Student: The target is Photosystem I assembly protein Ycf3 from Paramecium, perhaps one domain of it.
Target sequence: MKNSVIANALNTINQFEFELEYYDSANQINPEIADYYYVKADNLENMNRFEEALEYYDSAIQKNPEKADYFIGKGICKTKILSQYFIPIKKF
Starting nanobody: QVQLVESGGGLVQAEGSLRLSCLVSGDVFSSGTLGWYRQAPGKQREFVARIIHFGLKIYADSVRGRFTISKDNSKKTLYLQMGSLQPEDTAVYYCRLYNGVIYWGQGTQVTVSS

The predicted pose of the binder on its target:
Amino acid sequence: MKNSVIANALNTINQFEFELEYYDSANQINPEIADYYYVKADNLENMNRFEEALEYYDSAIQKNPEKADYFIGKGICKTKILSQYFIPIKKF
Amino acid sequence: QVQLVESGGGLVQAEGSLRLSCLVSGDVFSSGTLGWYRQAPGKQREFVARIIHFGLKIYADSVRGRFTISKDNSKKTLYLQMGSLQPEDTAVYYCRLYNGVIYWGQGTQVTVSS
Repeated sequence: MKNSVIANALNTINQFEFELEYYDSANQINPEIADYYYVKADNLENMNRFEEALEYYDSAIQKNPEKADYFIGKGICKTKILSQYFIPIKKF
Repeated sequence: QVQLVESGGGLVQAEGSLRLSCLVSGDVFSSGTLGWYRQAPGKQREFVARIIHFGLKIYADSVRGRFTISKDNSKKTLYLQMGSLQPEDTAVYYCRLYNGVIYWGQGTQVTVSS
């Protein structure tokens, strides 16, 4: 059971990383598509790479500062960072 | 044990509408992150829409304003309401759940004719 859980976790992380490469390529072709920065941020957040995710949330906001969803996502990600420094109710 | 079953695909004329459904079995529906992805022939699977965090909805730029993601917790069903459909929306649409592990449905075909 432990090896199966570890294999599933690694497979999930690999899928998120594969998607990051896809979205990186899409942003190289069209760097003005704000939602792709947001999706990269979400993937990084799912991988517990919260500080990197904040950078991409900021990129999404820079490209489309009128999208409230980007600010909400950034705010939630910030709360997850704070939760790591306290004994939080957050779940993995 | 977790299964995702998509339905609601089909052939539709351009500017038409469809609603896709994804029924999720197991005790993971309300705790997971849910989304829709699509894959056109010869292309990689791409993001369409997600419900993340505490219900925040995000959309690919190509579908914003035309597609709406939603869910019904009591029916354990994720929806994608697709409007103003164009031939470029033709693809197999997949439901995805993430709860620490990624689960995919088998897909439903959407074909938009001009």

Tutor: Every structure and every binding outcome discussed here is computed, not measured in a laboratory.

Student: The first step is Arg50 to Phe, counting residues sequentially along the nanobody chain. Arg50 sits in CDR2, the second binding loop. In the model it forms salt bridges with the target's Glu19 and Asp42 and a hydrogen bond to its Asn43. What does the replacement do?

Tutor: It ranks far lower, so the parent sequence keeps Arg50. The model finds no reliable placement for Phe50, so no new contacts can be read. The likely reason is charge: phenylalanine has none to offer two acidic residues.

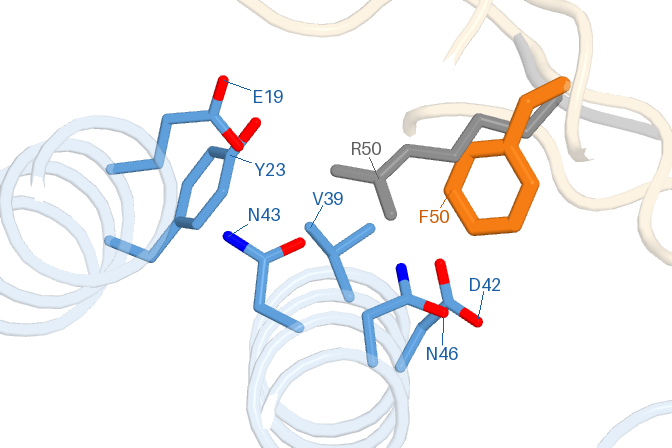
Arg50 to Phe, laid onto the parent's pose, with the old side chain gray, the new one orange and the target's Glu19, Tyr23, Val39, Asp42, Asn43 and Asn46 blue. These views use one predicted model apiece and draw its polar contacts as dashes; the text goes by what most predictions agree on, which may be fewer bonds.

Student: The second step moves to CDR3, the third binding loop: Val101 to Asp. Val101 packs against the target's Asn8. How does aspartate fare there?

Tutor: The modelled interaction gets much weaker, and Val101 stays. Asp101 has no dependable position in the prediction. Aspartate swaps a nonpolar side chain for a negatively charged one, and this spot probably suits the nonpolar kind.

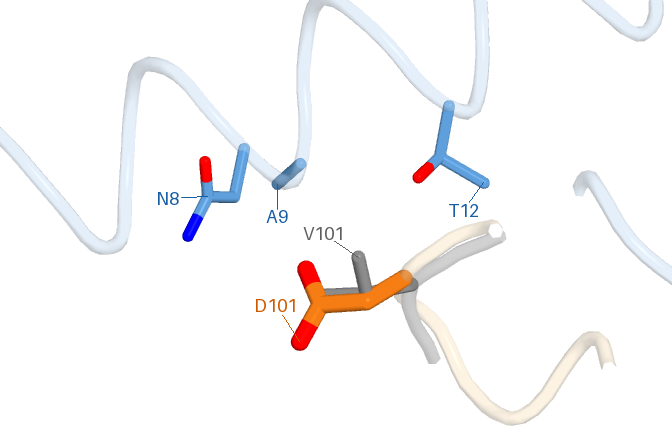
Val101 to Asp, laid onto the parent's pose, with the target's Asn8, Ala9 and Thr12.

Student: Step three is Thr33 to Lys, in CDR1, the first binding loop. Thr33 has no steady contact with the target. Does lysine change the ranking?

Tutor: Yes, this one ranks higher, and Lys33 joins the parent sequence. The new side chain forms a salt bridge with the target's Asp42 and a hydrogen bond to its Asn46. A positive charge beside an acidic residue is the probable source of the gain.

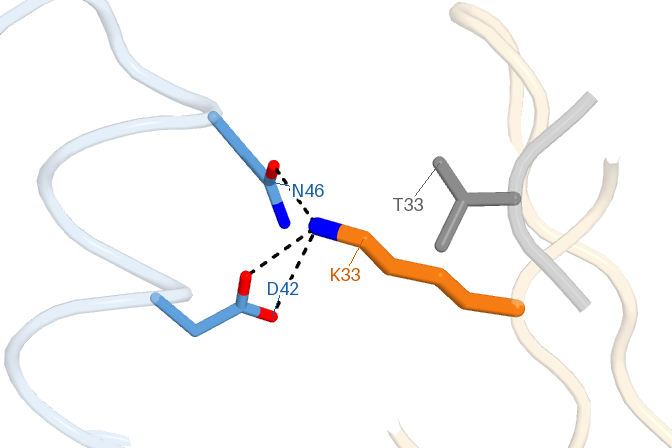
Thr33 to Lys, with the target's Asp42 and Asn46.

Student: With Lys33 in place, step four is Ile102 to Lys, in CDR3. Ile102 packs on the target's Thr12, Gln15 and Phe16, and its backbone hydrogen-bonds to Thr12. What happens to the prediction?

Tutor: It drops far below the parent sequence, which keeps Ile102. Lys102 cannot be placed with confidence, so its contacts are unknown. The isoleucine lies partly against Phe16, and a charged side chain is probably a poor substitute in such nonpolar company.

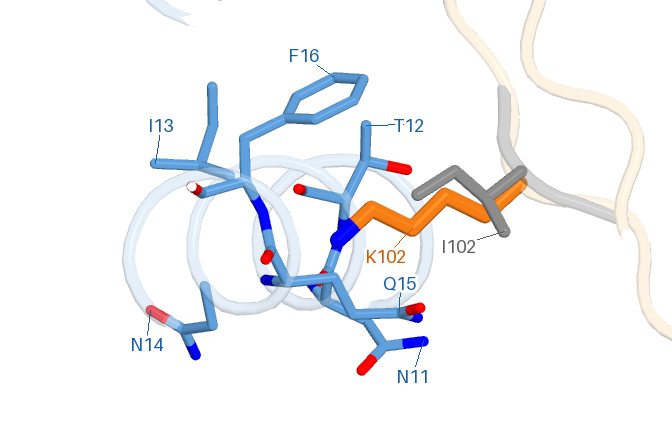
Ile102 to Lys, laid onto the parent's pose, with the target's Asn11, Thr12, Ile13, Asn14, Gln15 and Phe16.

Student: Step five is Ile58 to Arg, in CDR2. Ile58 packs against the target's Asp35. Would arginine pair with that acid?

Tutor: The prediction gives no sign of it. The replacement ranks far lower, Arg58 has no trustworthy position, and Ile58 remains. An opposite charge nearby is evidently not enough; arginine is also longer and more polar than isoleucine, which may be what the site resists.

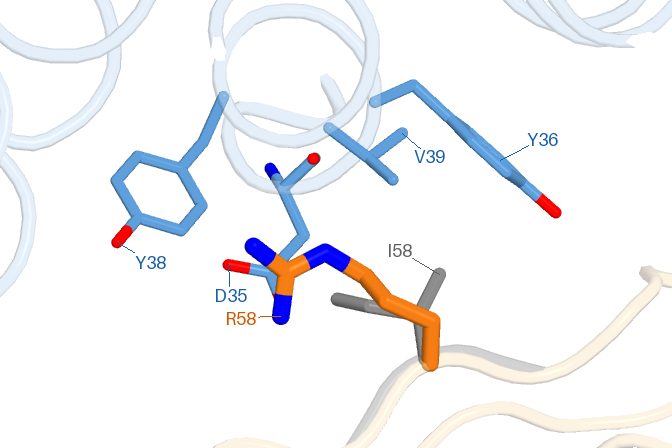
Ile58 to Arg, laid onto the parent's pose, with the target's Asp35, Tyr36, Tyr38 and Val39.

Student: Step six tries a gentler change at the same position, Ile58 to Leu. The old contact is the same packing on Asp35. Is leucine close enough?

Tutor: Not according to the model: it ranks lower, though the drop is smaller than arginine's. Ile58 stays. Leu58 has no well-defined placement either. Since leucine is as nonpolar as isoleucine and equal in size, the shape of the side chain probably matters here too.

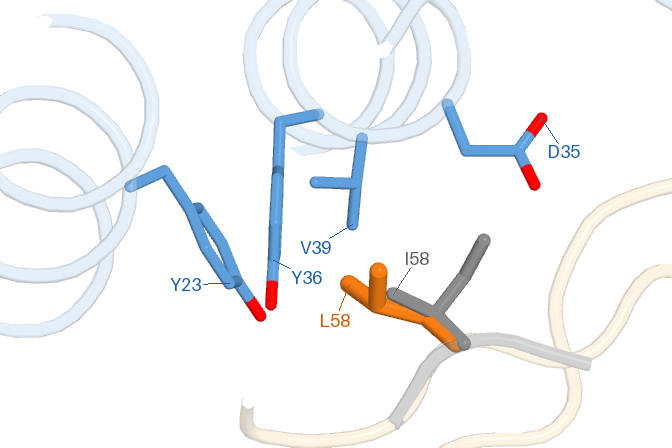
Ile58 to Leu, laid onto the parent's pose, with the target's Tyr23, Asp35, Tyr36 and Val39.

Student: Step seven is Gly32 to Ser, in CDR1 beside Lys33. Gly32 has no steady contact with the target. What does serine do?

Tutor: The modelled interaction gets stronger, and Ser32 enters the parent sequence. Yet Ser32 makes no steady target contact itself. The changes appear elsewhere: Lys33 gains a salt bridge with the target's Glu45, Arg50 packs on Val39 and Arg64 packs on Asp35, while Gln44 loses its packing on Phe18. Why serine would bring these about is not clear from the contacts.

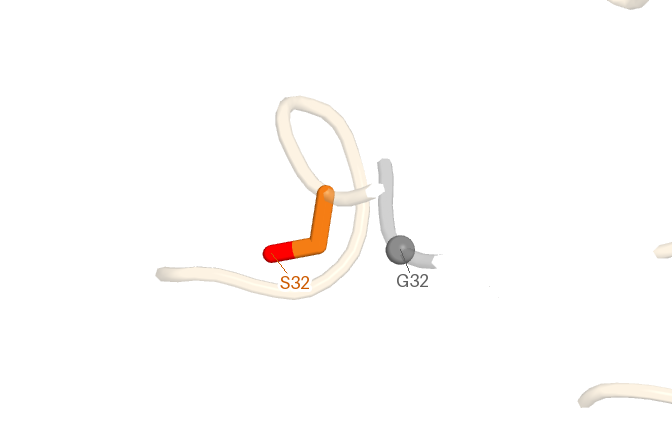
Gly32 to Ser, where no target residue is close enough to be drawn.

Student: The parent sequence now has Ser32 and Lys33. Step eight is His53 to Phe, in CDR2. His53 hydrogen-bonds to the target's Glu45 and packs on its Ile76. What does phenylalanine give?

Tutor: A far lower rank, so His53 is kept. Phe53 still packs on Ile76, but the hydrogen bond to Glu45 is gone, and so is Lys33's salt bridge with that same residue. Some packing is gained nearby, including Phe54 on Ile72. The likely cost is polarity: phenylalanine's ring cannot hydrogen-bond to Glu45 as histidine's does.

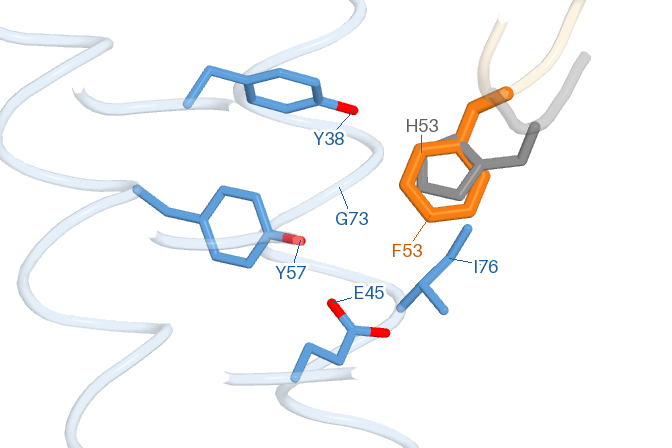
His53 to Phe, the old binder laid onto the new pose, with the target's Tyr38, Glu45, Tyr57, Gly73 and Ile76.

Student: Step nine is Ile52 to Lys, also in CDR2. Ile52 packs on the target's Tyr38 and Asp42. Could lysine use Asp42?

Tutor: The model shows no such benefit. The replacement ranks far lower and Lys52 is not placed confidently, so Ile52 stays. As at position 58, a nonpolar side chain appears to suit the spot better than a charged one, even with an acid in reach.

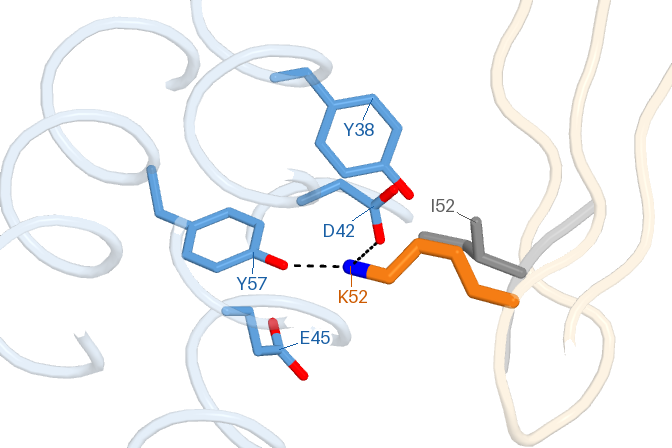
Ile52 to Lys, with the target's Tyr38, Asp42, Glu45 and Tyr57.

Student: Step ten is Lys33 to Arg, which keeps the positive charge. Lys33 has salt bridges with the target's Asp42 and Glu45, and it hydrogen-bonds to and packs on Asn46. It also lies near Lys80, a like charge. Are the two interchangeable?

Tutor: Far from it, in this prediction: arginine ranks far lower, and Lys33 remains. No firm placement emerges for Arg33. Charge alone therefore doesn't account for lysine's success; arginine's bulkier end may fit less well, but the contacts can't confirm that.

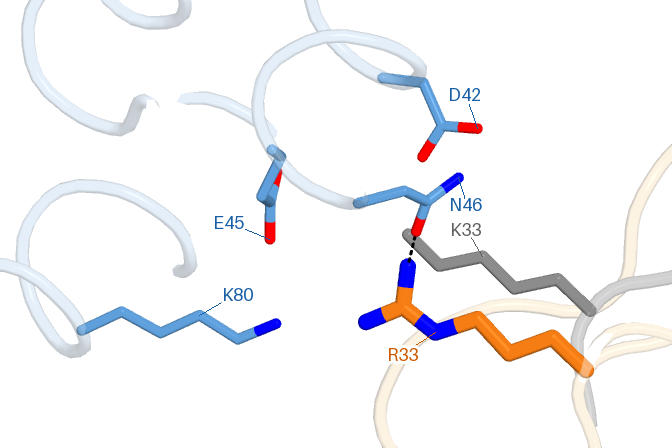
Lys33 to Arg, with the target's Asp42, Glu45, Asn46 and Lys80.

Student: Step eleven is Leu56 to Ser, in CDR2. Leu56 packs on the target's Asp69 and Ile72. What follows from a smaller, polar residue?

Tutor: It ranks higher, and Ser56 is carried forward. Serine hydrogen-bonds to Tyr38 and Asp69 and still packs on Asp69. Nearby, the binder's Phe54 now packs on Ile72, the residue Leu56 used to cover. The smaller side chain may be what helps, though this step can't separate size from hydrogen bonding.

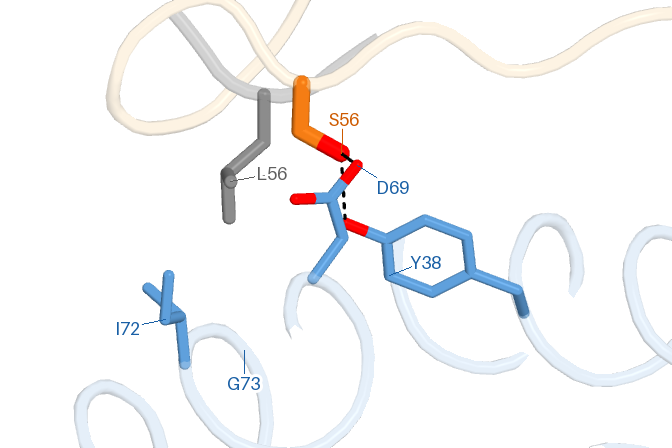
Leu56 to Ser, with the target's Tyr38, Asp69, Ile72 and Gly73.

Student: Step twelve is Phe29 to Ser, in CDR1. Phe29 has no steady contact with the target. Is it dispensable?

Tutor: The prediction says no: the replacement ranks far lower, and Phe29 stays. Ser29 touches nothing on the target either, but other binder residues lose contacts. Arg50 gives up its salt bridge with Glu19 and its packing on Val39, and His53 its hydrogen bond to Glu45. The large nonpolar ring may support the binder's own loops, an inference the target contacts can't test.

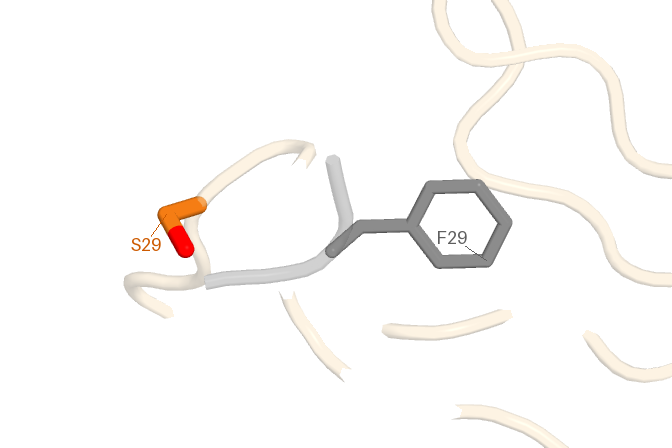
Phe29 to Ser, the old binder laid onto the new pose, where no target residue is close enough to be drawn.

Student: Step thirteen returns to CDR2 with Ser56 to Ala. Ser56 hydrogen-bonds to Tyr38 and Asp69 and packs on Asp69. How much do those hydrogen bonds matter?

Tutor: Apparently little. Alanine ranks level with the parent sequence, which keeps Ser56. Ala56 retains the packing on Asp69 but makes neither hydrogen bond. Small size, shared by both residues, is the likelier explanation for serine's advantage over leucine.

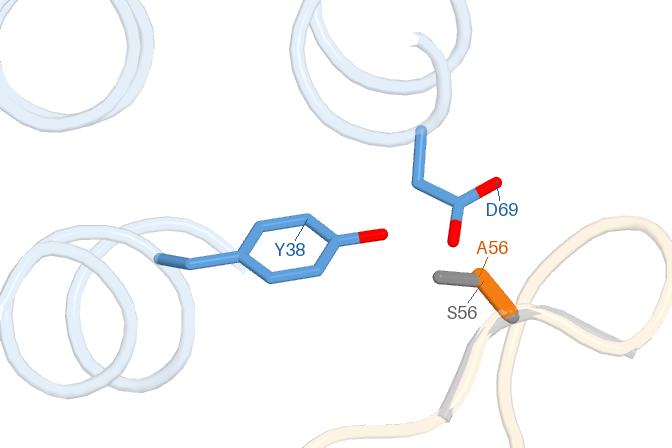
Ser56 to Ala, with the target's Tyr38 and Asp69.

Student: Step fourteen is Ser56 to Asp, starting from those same contacts with Tyr38 and Asp69. What does a negative charge do here?

Tutor: It ranks far lower, so Ser56 stays. Asp56 packs on Asp69 and hydrogen-bonds to it through its backbone, but the two side chains carry the same negative charge. That repulsion is the probable problem. Lys33 also loses its salt bridge with Glu45.

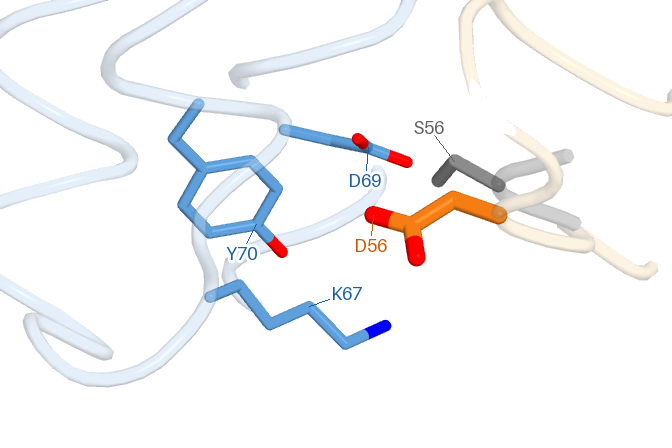
Ser56 to Asp, the old binder laid onto the new pose, with the target's Lys67, Asp69 and Tyr70.

Student: Step fifteen is Ser56 to Thr, again replacing a serine that contacts Tyr38 and Asp69. Threonine keeps the hydroxyl and adds a little bulk. Does that matter?

Tutor: In the model it does: the interaction gets weaker, and Ser56 is retained. Thr56 packs on Tyr38 and Asp69 and keeps a hydrogen bond to Asp69. Elsewhere, Lys33 loses its salt bridge with Glu45 and Arg64 its packing on Asp35. The added bulk is the likely cause, in line with the preference for a small residue.

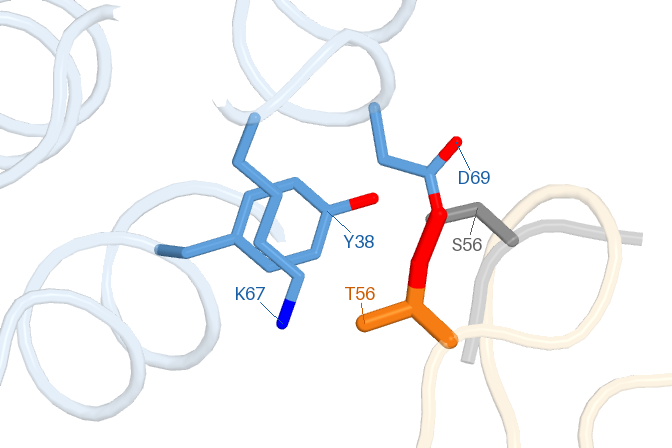
Ser56 to Thr, with the target's Tyr38, Lys67 and Asp69.

Student: Step sixteen is Ser56 to Lys, at the same place beside Tyr38 and Asp69. Could the opposite charge be useful?

Tutor: Lys56 does form a salt bridge with Asp69 and packs on it and Tyr38, yet the replacement ranks far lower. Ser56 stays. Lysine also lies near the target's Lys67, a like charge, and is much larger than serine. Either could outweigh the new salt bridge. The same two contacts vanish as with threonine.

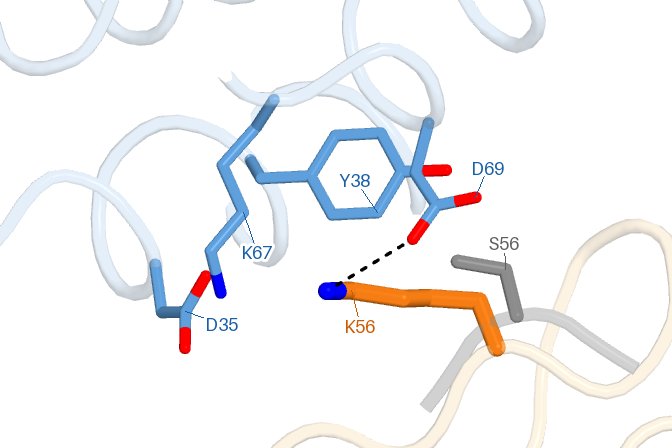
Ser56 to Lys, with the target's Asp35, Tyr38, Lys67 and Asp69.

Student: Step seventeen is the neighbor, Lys57 to Thr, in CDR2. Lys57 only grazes the target's Lys67 and Asp69. Is there much to lose?

Tutor: Something is lost: threonine ranks lower, and Lys57 stays. Thr57 makes only slight contact with Asp35 and Lys67, and Arg64 no longer packs on Asp35. These small differences don't clearly explain the result.

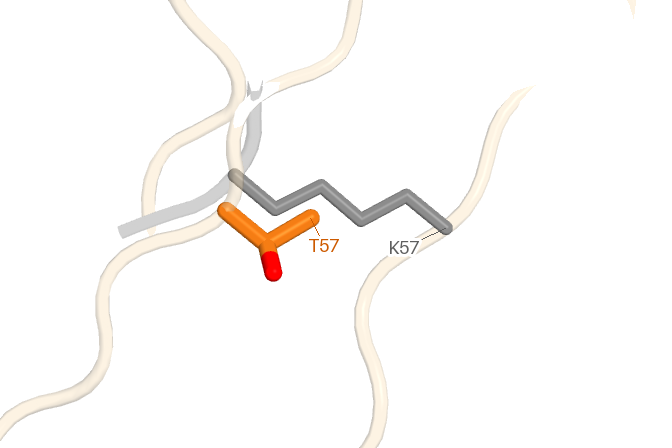
Lys57 to Thr, where no target residue is close enough to be drawn.

Student: Step eighteen is Tyr98 to Phe, in CDR3. Tyr98 packs on the target's Thr12, Phe16 and Asn46, and its side chain hydrogen-bonds to the backbone of Asn46. What happens without the hydroxyl?

Tutor: The replacement ranks higher, and Phe98 joins the parent sequence. All three packing contacts survive, while the hydrogen bond goes. Phenylalanine keeps the aromatic ring and is less polar, which probably suits a place beside Phe16.

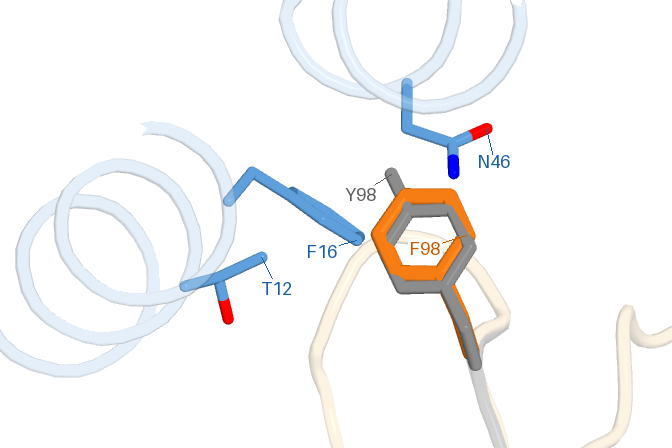
Tyr98 to Phe, with the target's Thr12, Phe16 and Asn46.

Student: Which sequence stands best at the end, and how does it compare with the start?

Tutor: The last parent sequence does, with Ser32, Lys33, Ser56 and Phe98. It ranks far higher than the starting nanobody, and its modelled interface is predicted with confidence.
Final nanobody: QVQLVESGGGLVQAEGSLRLSCLVSGDVFSSSKLGWYRQAPGKQREFVARIIHFGSKIYADSVRGRFTISKDNSKKTLYLQMGSLQPEDTAVYYCRLFNGVIYWGQGTQVTVSS

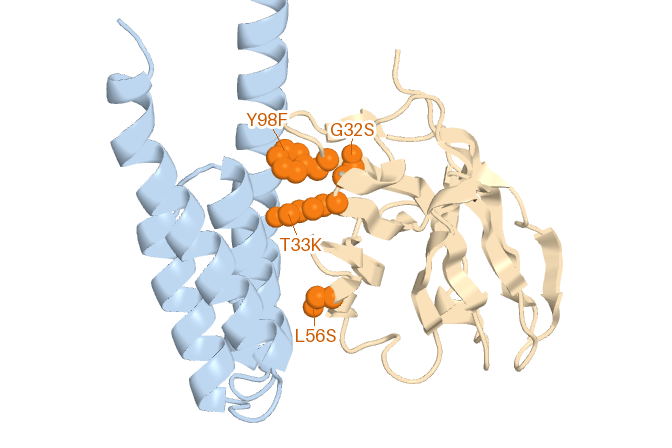
The whole final complex, with the target pale blue, the binder pale orange and the side chains that differ from the start shown as orange spheres.

Student: What, then, does this target want from a binder?

Tutor: The predictions favor positive charge facing the target's acidic helix residues. Arg50 meets Glu19 and Asp42, and Lys33 meets Asp42 and Glu45. At 33 the choice is specific, since arginine ranks far below lysine. His53 is also favored, reaching Glu45 while packing on Ile76.

Between these polar contacts, the predictions favor nonpolar side chains: isoleucine at 52, 58 and 102, and valine at 101. Charged replacements rank far lower at all four, and at 58 even leucine falls short. Position 98 favors an aromatic ring, with phenylalanine ahead of tyrosine.

Position 56 favors a small residue. Serine and alanine rank level, threonine lower, and aspartate and lysine far lower, so a hydrogen bond or salt bridge to Asp69 is no guarantee of a better rank.

Residues that don't touch the target deserve care too: the predictions favor keeping Phe29 and having serine at 32, though the reason at 32 remains open. Above all, they advise against placing a charge in a nonpolar spot merely because an opposite charge lies nearby.